Antibody substitutions at the helical surface of an HPt domain

The target is an HPt domain-containing protein from Flavobacteriaceae, and the sequence used may be a single domain of it. The site spans several helices and a short loop. The binder is an antibody Fv, numbered sequentially along each chain. All structures and binding changes described here are computational predictions, not experimental observations.

Target sequence: MEVPNTNYIKQLAGDDIAFEQQFITILKDEFPAEYKEYFEHVENDSYKETALIVHKIKHKFNILGLEESYHLAQAYEADLLLKKTVKAPEFKAVLDMVGDYIEKM

Starting design: VH: QVQLQQSGAELVRPGTSVKVSCKASGYTFDDYDMEWIKQRPGQGLEWIGVIVPYFGLTNYNEKFRVKATLTADKSSSTAYMQLSSLTSDDSAVYFCARVYDYYWGQGTLVTVSA VL: DIVMTQAAPSVPVTPGESVSISCRSSKSLLYSAGEYLLFWFLQRPGQSPQVLIYRASERFSGVPDRFSGSGSGTAFTLRISRVEAEDVGVYYCMQALKAPRTFGSGTRLEIK

Predicted starting complex, target first:
């Protein structure tokens, strides 16, 4: 089971602590609003807007080493443009896990 | 199909600047980060740095921190590397490469000639 | 910085035979359980490097199965069986564990 981590961030940062901290700051600044926006769009059955926010969120899965979750998000994004939501429960599970991880960072 | 198309060869004078481009196609530009690598005959391959286009973050090999500036333009799916204060040591082939799975551009020859 | 060493600058081979190319790192390249961030590239004359092997042992899409990678920790090997004329070029290892990315000095494959 895939868990979020900072290994990719550290790979790119090497010994540059400021670079690593910039990444973490951006994640903490952006993710809570994106999380909220996702659920607002889902609640309103706004499929196109949901796909757009999923597109933004999936980048953070890559940064956090969540390769399988990134692919889930890609498939879910494509499904949403066809008004299909079967992957929504799995995507929510990933969002909750990532939200918890980012908060404790 | 993933492709990285770099700009053409440059012949430039010492003390000037040059900007090399790397246009991506076949994938969503912001999904992957981009690295730049220098190759001189007899010197092997040297990593210059990385740009994270989605966040606009850059990191550099300390040897190149003053020499190179990495930028990206999401709207054109293009990464750029600018080399400043050119000397003969900067004459090389420069490559862009997509981070993680390392699809490489075809290379850009930069020749610094007095 | 992690130093990558390819001790052999060239390796001669007779077509149809097998050859091995070695690479060592100054630190373990272990990323996660069983995964080592070591790449092998082939650069043919006048071309850019192209990926052969990633994660020490995974063949990149479209790479023939006569190329194989092995190793762990700090010692890695690229094996080429049934060498063909098109395999001529310089083989580089690279570590992707920690910036700056660093490369071995290259090993040229030469047909006898």
């Amino acid at each position: 089971m895939e868990v979020p981590n900072t290994n990719y961030i550290k790979q790119l940062a090497g010994d540059d602590i400021a670079f690593e901290q910039q990444f973490i700051t951006i994640l903490k600044d952006e993710f809570p609003a994106e999380y909220k926006e996702y659920f607002e769009h889902v609640e309103n059955d706004s499929y196109k807007e949901t796909a757009l926010i999923v597109h933004k969120i999936k980048h953070k899965f890559n940064i956090l080493g969540l390769e399988e979750s990134y692919h889930l998000a890609q498939a879910y994004e494509a499904d949403l443009l066809l008004k299909k939501t079967v992957k929504a429960p799995e995507f929510k599970a990933v969002l909750d896990m990532v939200g918890d991880y980012i908060e404790k960072m | 199909q993933v492709q990285l198309q770099q700009s053409g060869a440059e012949l430039v004078r010492p003390g000037t600047s040059v900007k090399v481009s790397c246009k991506a196609s076949g994938y969503t530009f912001d999904d992957y980060d981009m690295e730049w690598i220098k190759q001189r005959p007899g010197q092997g391959l040297e990593w210059i740095g990385v740009i994270v286009p989605y966040f606009g973050l850059t990191n550099y090999n300390e040897k190149f921190r003053v020499k190179a500036t990495l930028t990206a333009d999401k709207s054109s799916s293009t990464a750029y590397m600018q080399l400043s204060s050119l000397t003969s040591d900067d004459s090389a082939v420069y490559f862009c490469a997509r981070v993680y799975d390392y699809y490489w551009g075809q290379g850009t020859l930069v020749t610094v000639s007095a | 910085d992690i130093v990558m060493t390819q001790a052999a600058p060239s390796v001669p081979v007779t077509p149809g035979e097998s050859v091995s190319i070695s690479c060592r790192s100054s630190k373990s390249l272990l990323y996660s359980a069983g995964e080592y961030l070591l790449f092998w590239f082939l650069q043919r004359p006048g071309q850019s490097p192209q990926v052969l092997i990633y994660r020490a042992s995974e063949r990149f899409s479209g790479v023939p199965d006569r190329f194989s990678g092995s190793g762990s920790g700090t010692a890695f090997t690229l094996r080429i069986s049934r060498v063909e004329a098109e395999d001529v070029g310089v083989y580089y290892c690279m570590q992707a564990l920690k910036a700056p990315r660093t490369f071995g000095s290259g090993t040229r494959l030469e047909i006898k």

In the starting model, heavy-chain CDR-H2 covers target Phe19, Phe23, Ile26 and Ile63, while CDR-H1 reaches target His59 and Tyr70. The light chain meets target Gln11 and the loop from Gly14 to Asp16. Each candidate is built on, and compared with, the best design so far.

The first candidate changes heavy-chain Asp33 to Glu and light-chain Ala99 to Leu, and predicted affinity falls sharply. Glu33 keeps the hydrogen bond to target Tyr8 but lies against Leu12 instead. Leu99 touches target Leu12 and Ala13, yet loses the backbone-to-backbone hydrogen bond that Ala99 makes with Gln11. The larger side chains may crowd this region.

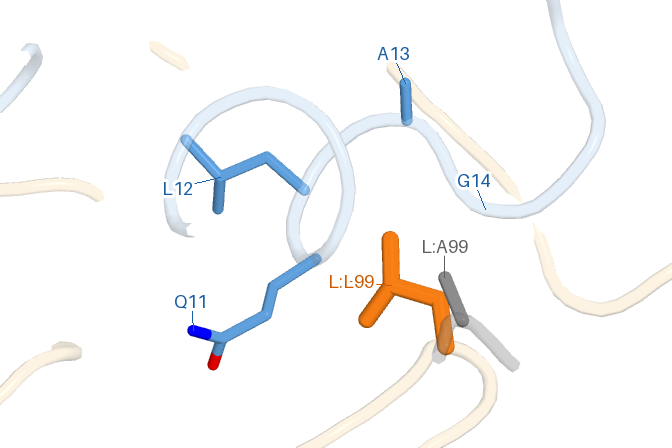
Light-chain Ala99 to Leu near target Gln11 and Leu12, with the old side chain gray, the new one orange and target residues blue. Only one of the repeated predictions is pictured each time, with dashes for its possible hydrogen bonds; the discussion ignores those that don't recur across predictions.

Heavy-chain Leu57 to Ile with light-chain Arg101 to Tyr ranks worse. Ile57 retains target Phe19, Gln22 and Phe23 but no longer reaches Ile26. Tyr101 hydrogen-bonds to target Gln11 and rests against it, replacing the arginine's bond to its backbone. Heavy-chain packing around target Tyr8 also thins. Either substitution could be responsible.

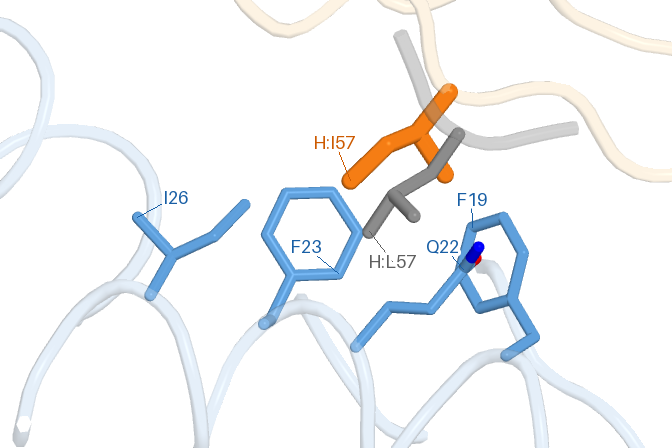
Heavy-chain Leu57 to Ile near target Phe19, Gln22, Phe23 and Ile26.

Changing heavy-chain Asp33 to Met and light-chain Ala99 to Val is predicted to diminish binding greatly. The complex cannot be modelled reliably, so the new contacts are unknown. Methionine is a poor substitute for aspartate in bonding to target Tyr8, and branched valine may not fit beside Gln11 and Leu12.

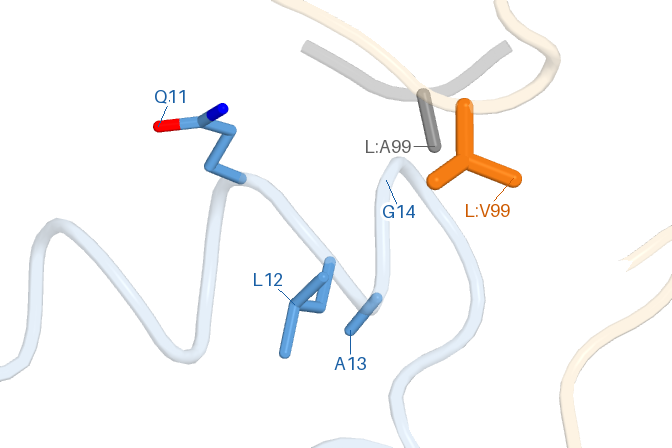
Light-chain Ala99 to Val near target Gln11 and Leu12.

Heavy-chain Asp30 to Glu leaves predicted affinity about the same. The backbone hydrogen bond to target His59 gives way to a glancing contact, suggesting that this bond contributes little. Asp30 stays.

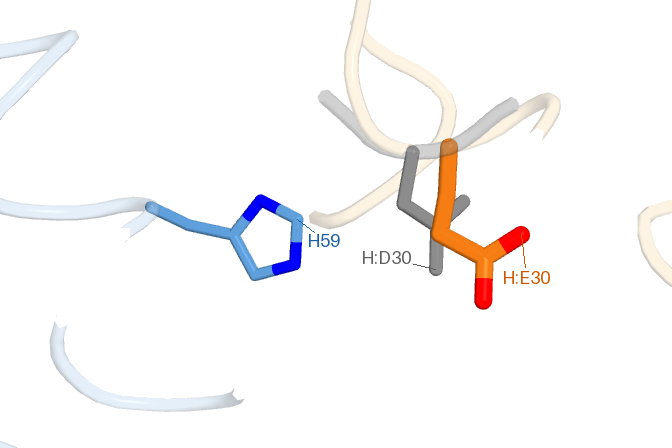
Heavy-chain Asp30 to Glu near target His59.

With light-chain Arg55 to Tyr and Arg101 to Tyr, the design comes out far behind in the prediction. The arginines had supplied a salt bridge to target Glu67 and a hydrogen bond to the Gln11 backbone, respectively. Losing their charge and flexibility may matter, but the modelled placement is too uncertain to show what the tyrosines do.

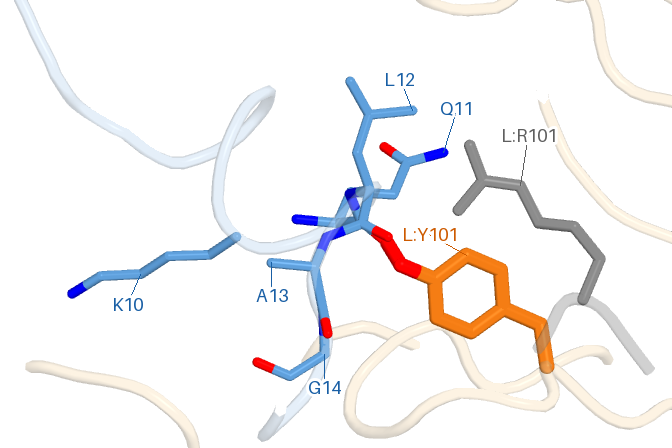
Light-chain Arg101 to Tyr near target Gln11.

Heavy-chain Phe55 to Tyr with heavy-chain Tyr100 to Asp is predicted to boost binding. Tyr55 stays against target Phe23 and Ile26, loses Ile63 and adds a hydrogen bond to Lys60. A ring with a polar tip plausibly suits this hydrophobic patch bordered by lysine. Asp100 gives up the tyrosine's hydrogen bond and packing with target Glu67 and only grazes Tyr8. Their effects cannot be separated, and both are carried forward.

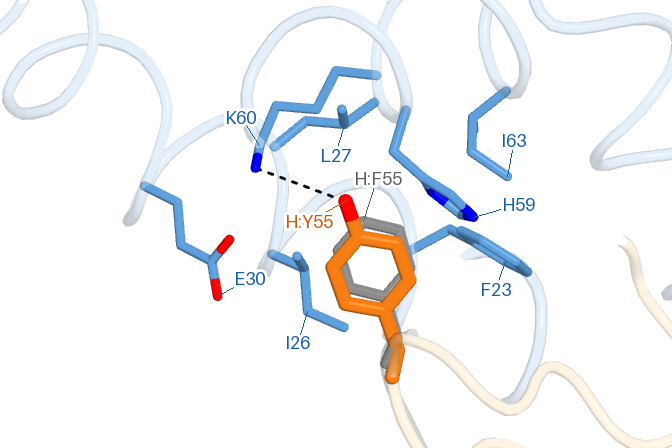
Heavy-chain Phe55 to Tyr near target Phe23, Ile26, Lys60 and Ile63.

The next candidate, heavy-chain Thr58 to Ala, ranks better. Both residues only brush target Phe19, so direct contact does not explain the result. Nearby, heavy-chain Tyr55 gains target Ile63 while heavy-chain Leu57 loses Ile26, which may reflect a small resettling of the loop. Ala58 is retained.

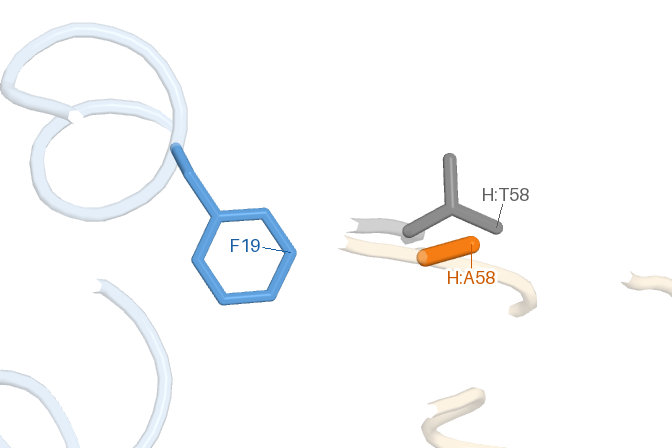
Heavy-chain Thr58 to Ala near target Phe19.

Heavy-chain Asp33 to Asn together with light-chain Lys98 to Arg makes little difference to predicted binding. Asn33 preserves the hydrogen bond to target Tyr8, which evidently needs no charge. Arg98 keeps the lysine's contact with target Gly14 and salt bridge to Asp15, and adds a hydrogen bond to the Gly14 backbone. The pair is not adopted.

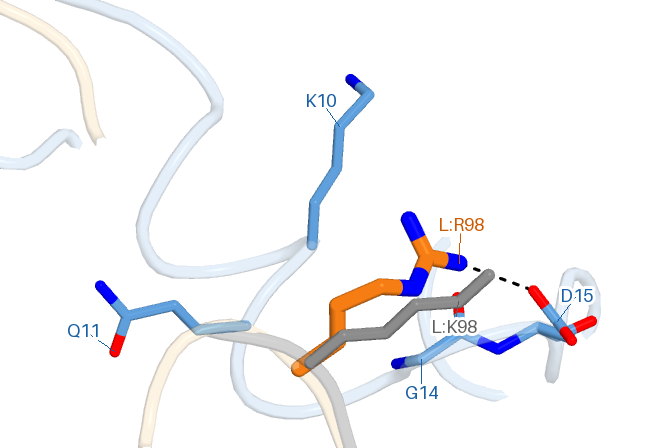
Light-chain Lys98 to Arg near target Gly14 and Asp15.

When light-chain Leu97 to Val accompanies light-chain Lys98 to Arg, predicted affinity rises. Arg98 makes the same contacts as in the previous candidate, and Val97, like the leucine, only skims target Gln11. Around them, light-chain Tyr31 gains a hydrogen bond to the target Tyr8 backbone, the light-chain Ala96 backbone bonds to Gln11, and light-chain Arg101 settles against Gln11. Valine may help seat the loop, although neither substitution is tested alone. Both enter the best design so far.

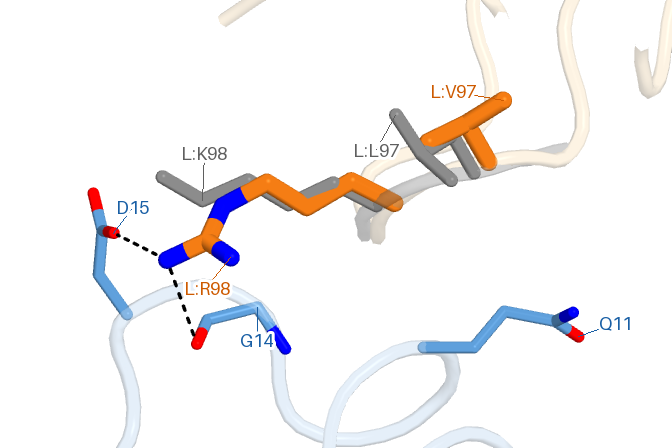
Light-chain Leu97 to Val and Lys98 to Arg near target Gln11, Gly14 and Asp15.

A candidate carrying heavy-chain Tyr54 to Leu and Tyr55 to Ser is predicted to bind worse. Leu54 still lies against target His59, but Ser55 keeps only Ile26, losing Phe23, Ile63 and the hydrogen bond to Lys60. Serine is probably too short to span the patch. Heavy-chain Asp31 also loses its salt bridge to target Lys58 and its hydrogen bond to Gln74.

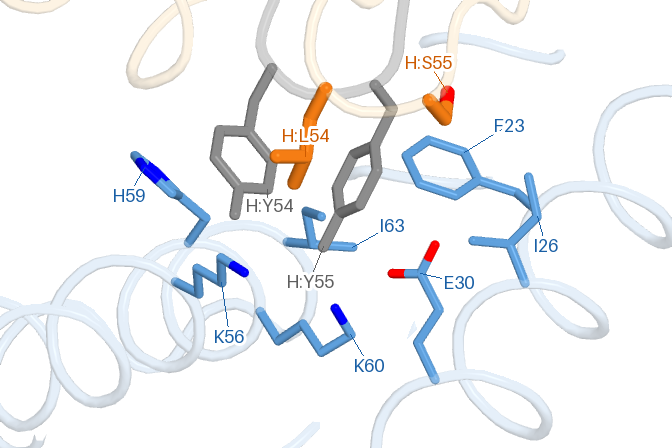
Heavy-chain Tyr54 to Leu and Tyr55 to Ser near target Phe23, Ile26, His59 and Lys60.

Heavy-chain Tyr55 to Val with light-chain Arg98 to Tyr comes out behind in the prediction. Val55 holds target Phe23 and Ile26 but reaches neither Ile63 nor Lys60. Tyr98 forfeits the arginine's interactions with target Gly14 and Asp15 and merely grazes Gln11. A neutral ring cannot pair with an acidic loop as arginine does, so both changes may contribute.

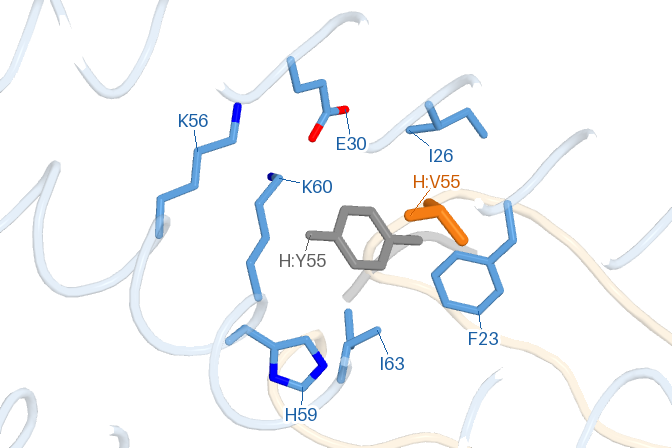
Heavy-chain Tyr55 to Val near target Phe23, Ile26, Lys60 and Ile63.

On the current background, heavy-chain Asp30 to Glu ranks about level. Asp30 lightly touches target His55 and His59, whereas the longer Glu30 rests against His59, and heavy-chain Tyr55 loses target Phe23. Either acid seems acceptable here, and Asp30 remains.

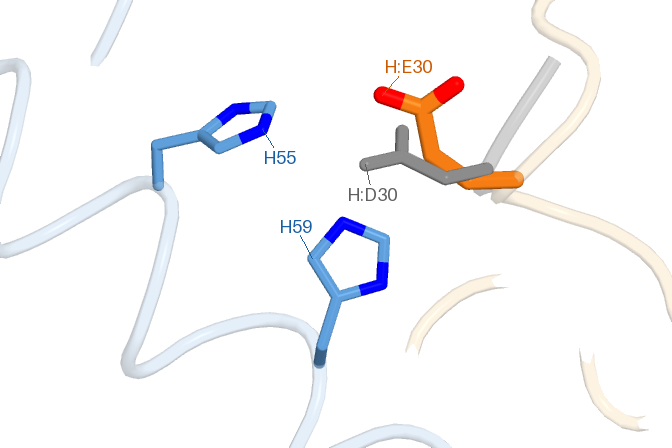
Heavy-chain Asp30 to Glu near target His55 and His59.

Combining heavy-chain Asp33 to Pro with heavy-chain Leu57 to Ile leaves predicted binding essentially unchanged. Pro33 cannot hydrogen-bond to target Tyr8, but heavy-chain Asp100 now does, perhaps compensating. Ile57 adds target Phe19 to the leucine's contacts with Gln22 and Phe23, while some packing around target Leu12 is lost. Neither substitution is kept.

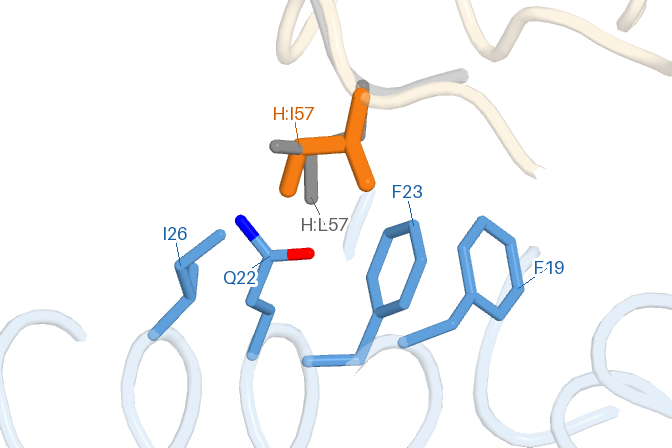
Heavy-chain Leu57 to Ile near target Phe19, Gln22 and Phe23.

With heavy-chain Asp31 to His and Tyr55 to Asp, predicted affinity falls. His31 lies against target His55, Lys58 and His59 and still hydrogen-bonds to Tyr70, but the Lys58 salt bridge and the bond to Gln74 disappear. Asp55 touches only target Ile26, putting a short, charged side chain at a largely nonpolar surface. New contacts from heavy-chain Tyr54 to target Ile26 and Glu30 apparently do not compensate.

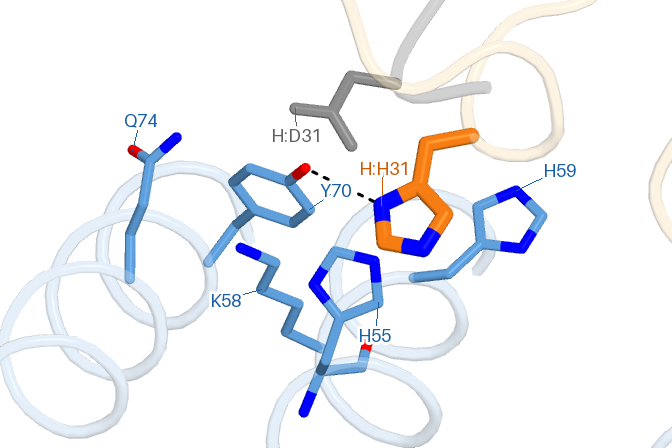
Heavy-chain Asp31 to His near target Lys58, His59, Tyr70 and Gln74.

Light-chain Tyr31 to Ile with light-chain Ala99 to His ranks much worse. Ile31 only brushes target Asn7, where tyrosine covered Asn7 and Gln11 and bonded to the Tyr8 backbone. His99 sits against target Ala13 and Gly14, losing Leu12 and the backbone bond to Gln11. Light-chain Arg98 also lets go of Gly14, and heavy-chain Arg65 loses its salt bridge to target Asp16, suggesting that this side of the interface is displaced.

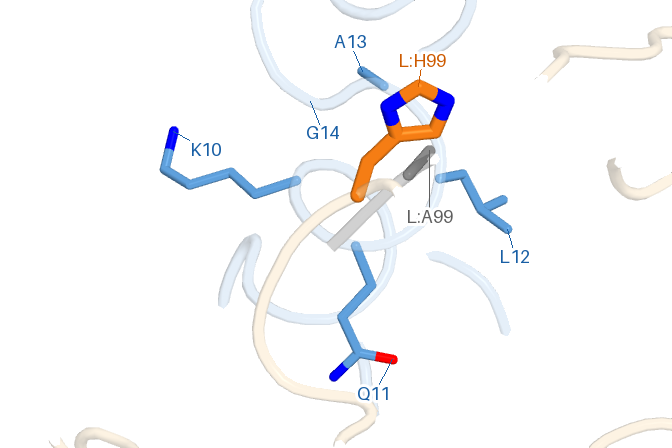
Light-chain Ala99 to His near target Gln11, Leu12, Ala13 and Gly14.

The best design overall carries heavy-chain Phe55 to Tyr, Thr58 to Ala and Tyr100 to Asp, with light-chain Leu97 to Val and Lys98 to Arg. It is predicted to bind far better than the starting design, and its interface is modelled with confidence.

Final design: VH: QVQLQQSGAELVRPGTSVKVSCKASGYTFDDYDMEWIKQRPGQGLEWIGVIVPYYGLANYNEKFRVKATLTADKSSSTAYMQLSSLTSDDSAVYFCARVDDYYWGQGTLVTVSA VL: DIVMTQAAPSVPVTPGESVSISCRSSKSLLYSAGEYLLFWFLQRPGQSPQVLIYRASERFSGVPDRFSGSGSGTAFTLRISRVEAEDVGVYYCMQAVRAPRTFGSGTRLEIK

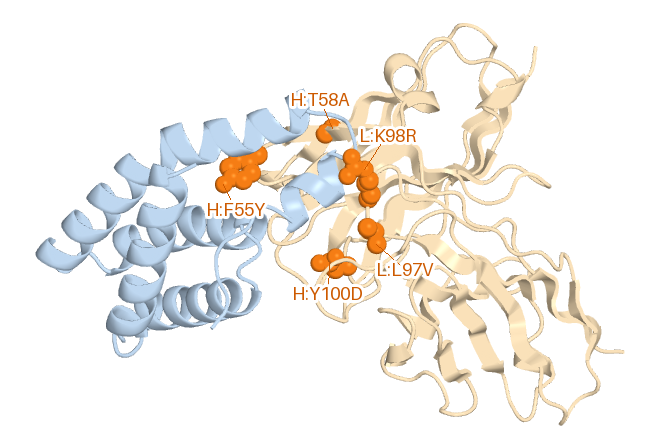
The final complex, with the target pale blue, the binder pale orange and side chains that differ from the start shown as orange spheres.

Most substitutions are tested in pairs, so individual preferences are inferred. The predictions favor a large aromatic residue at heavy-chain position 55, with tyrosine covering target Phe23, Ile26 and Ile63 and bonding to Lys60. They also favor complementary charges: heavy-chain Asp31 for target Lys58, heavy-chain Arg65 for Asp16, and a basic residue at light-chain position 98 for Asp15. Around target Gln11, the preferred arrangement combines light-chain Tyr31 and Arg101 with a small Ala99 that lets the backbones meet. Heavy-chain Ala58 and light-chain Val97 may help indirectly, while heavy-chain position 30 accepts either acid and position 57 can hold Leu or Ile. The changes to avoid, on these predictions, are enlarging light-chain Ala99, shrinking heavy-chain Tyr55, and giving up the charged and hydrogen-bonding partners of target Gln11, Asp15 and Lys58.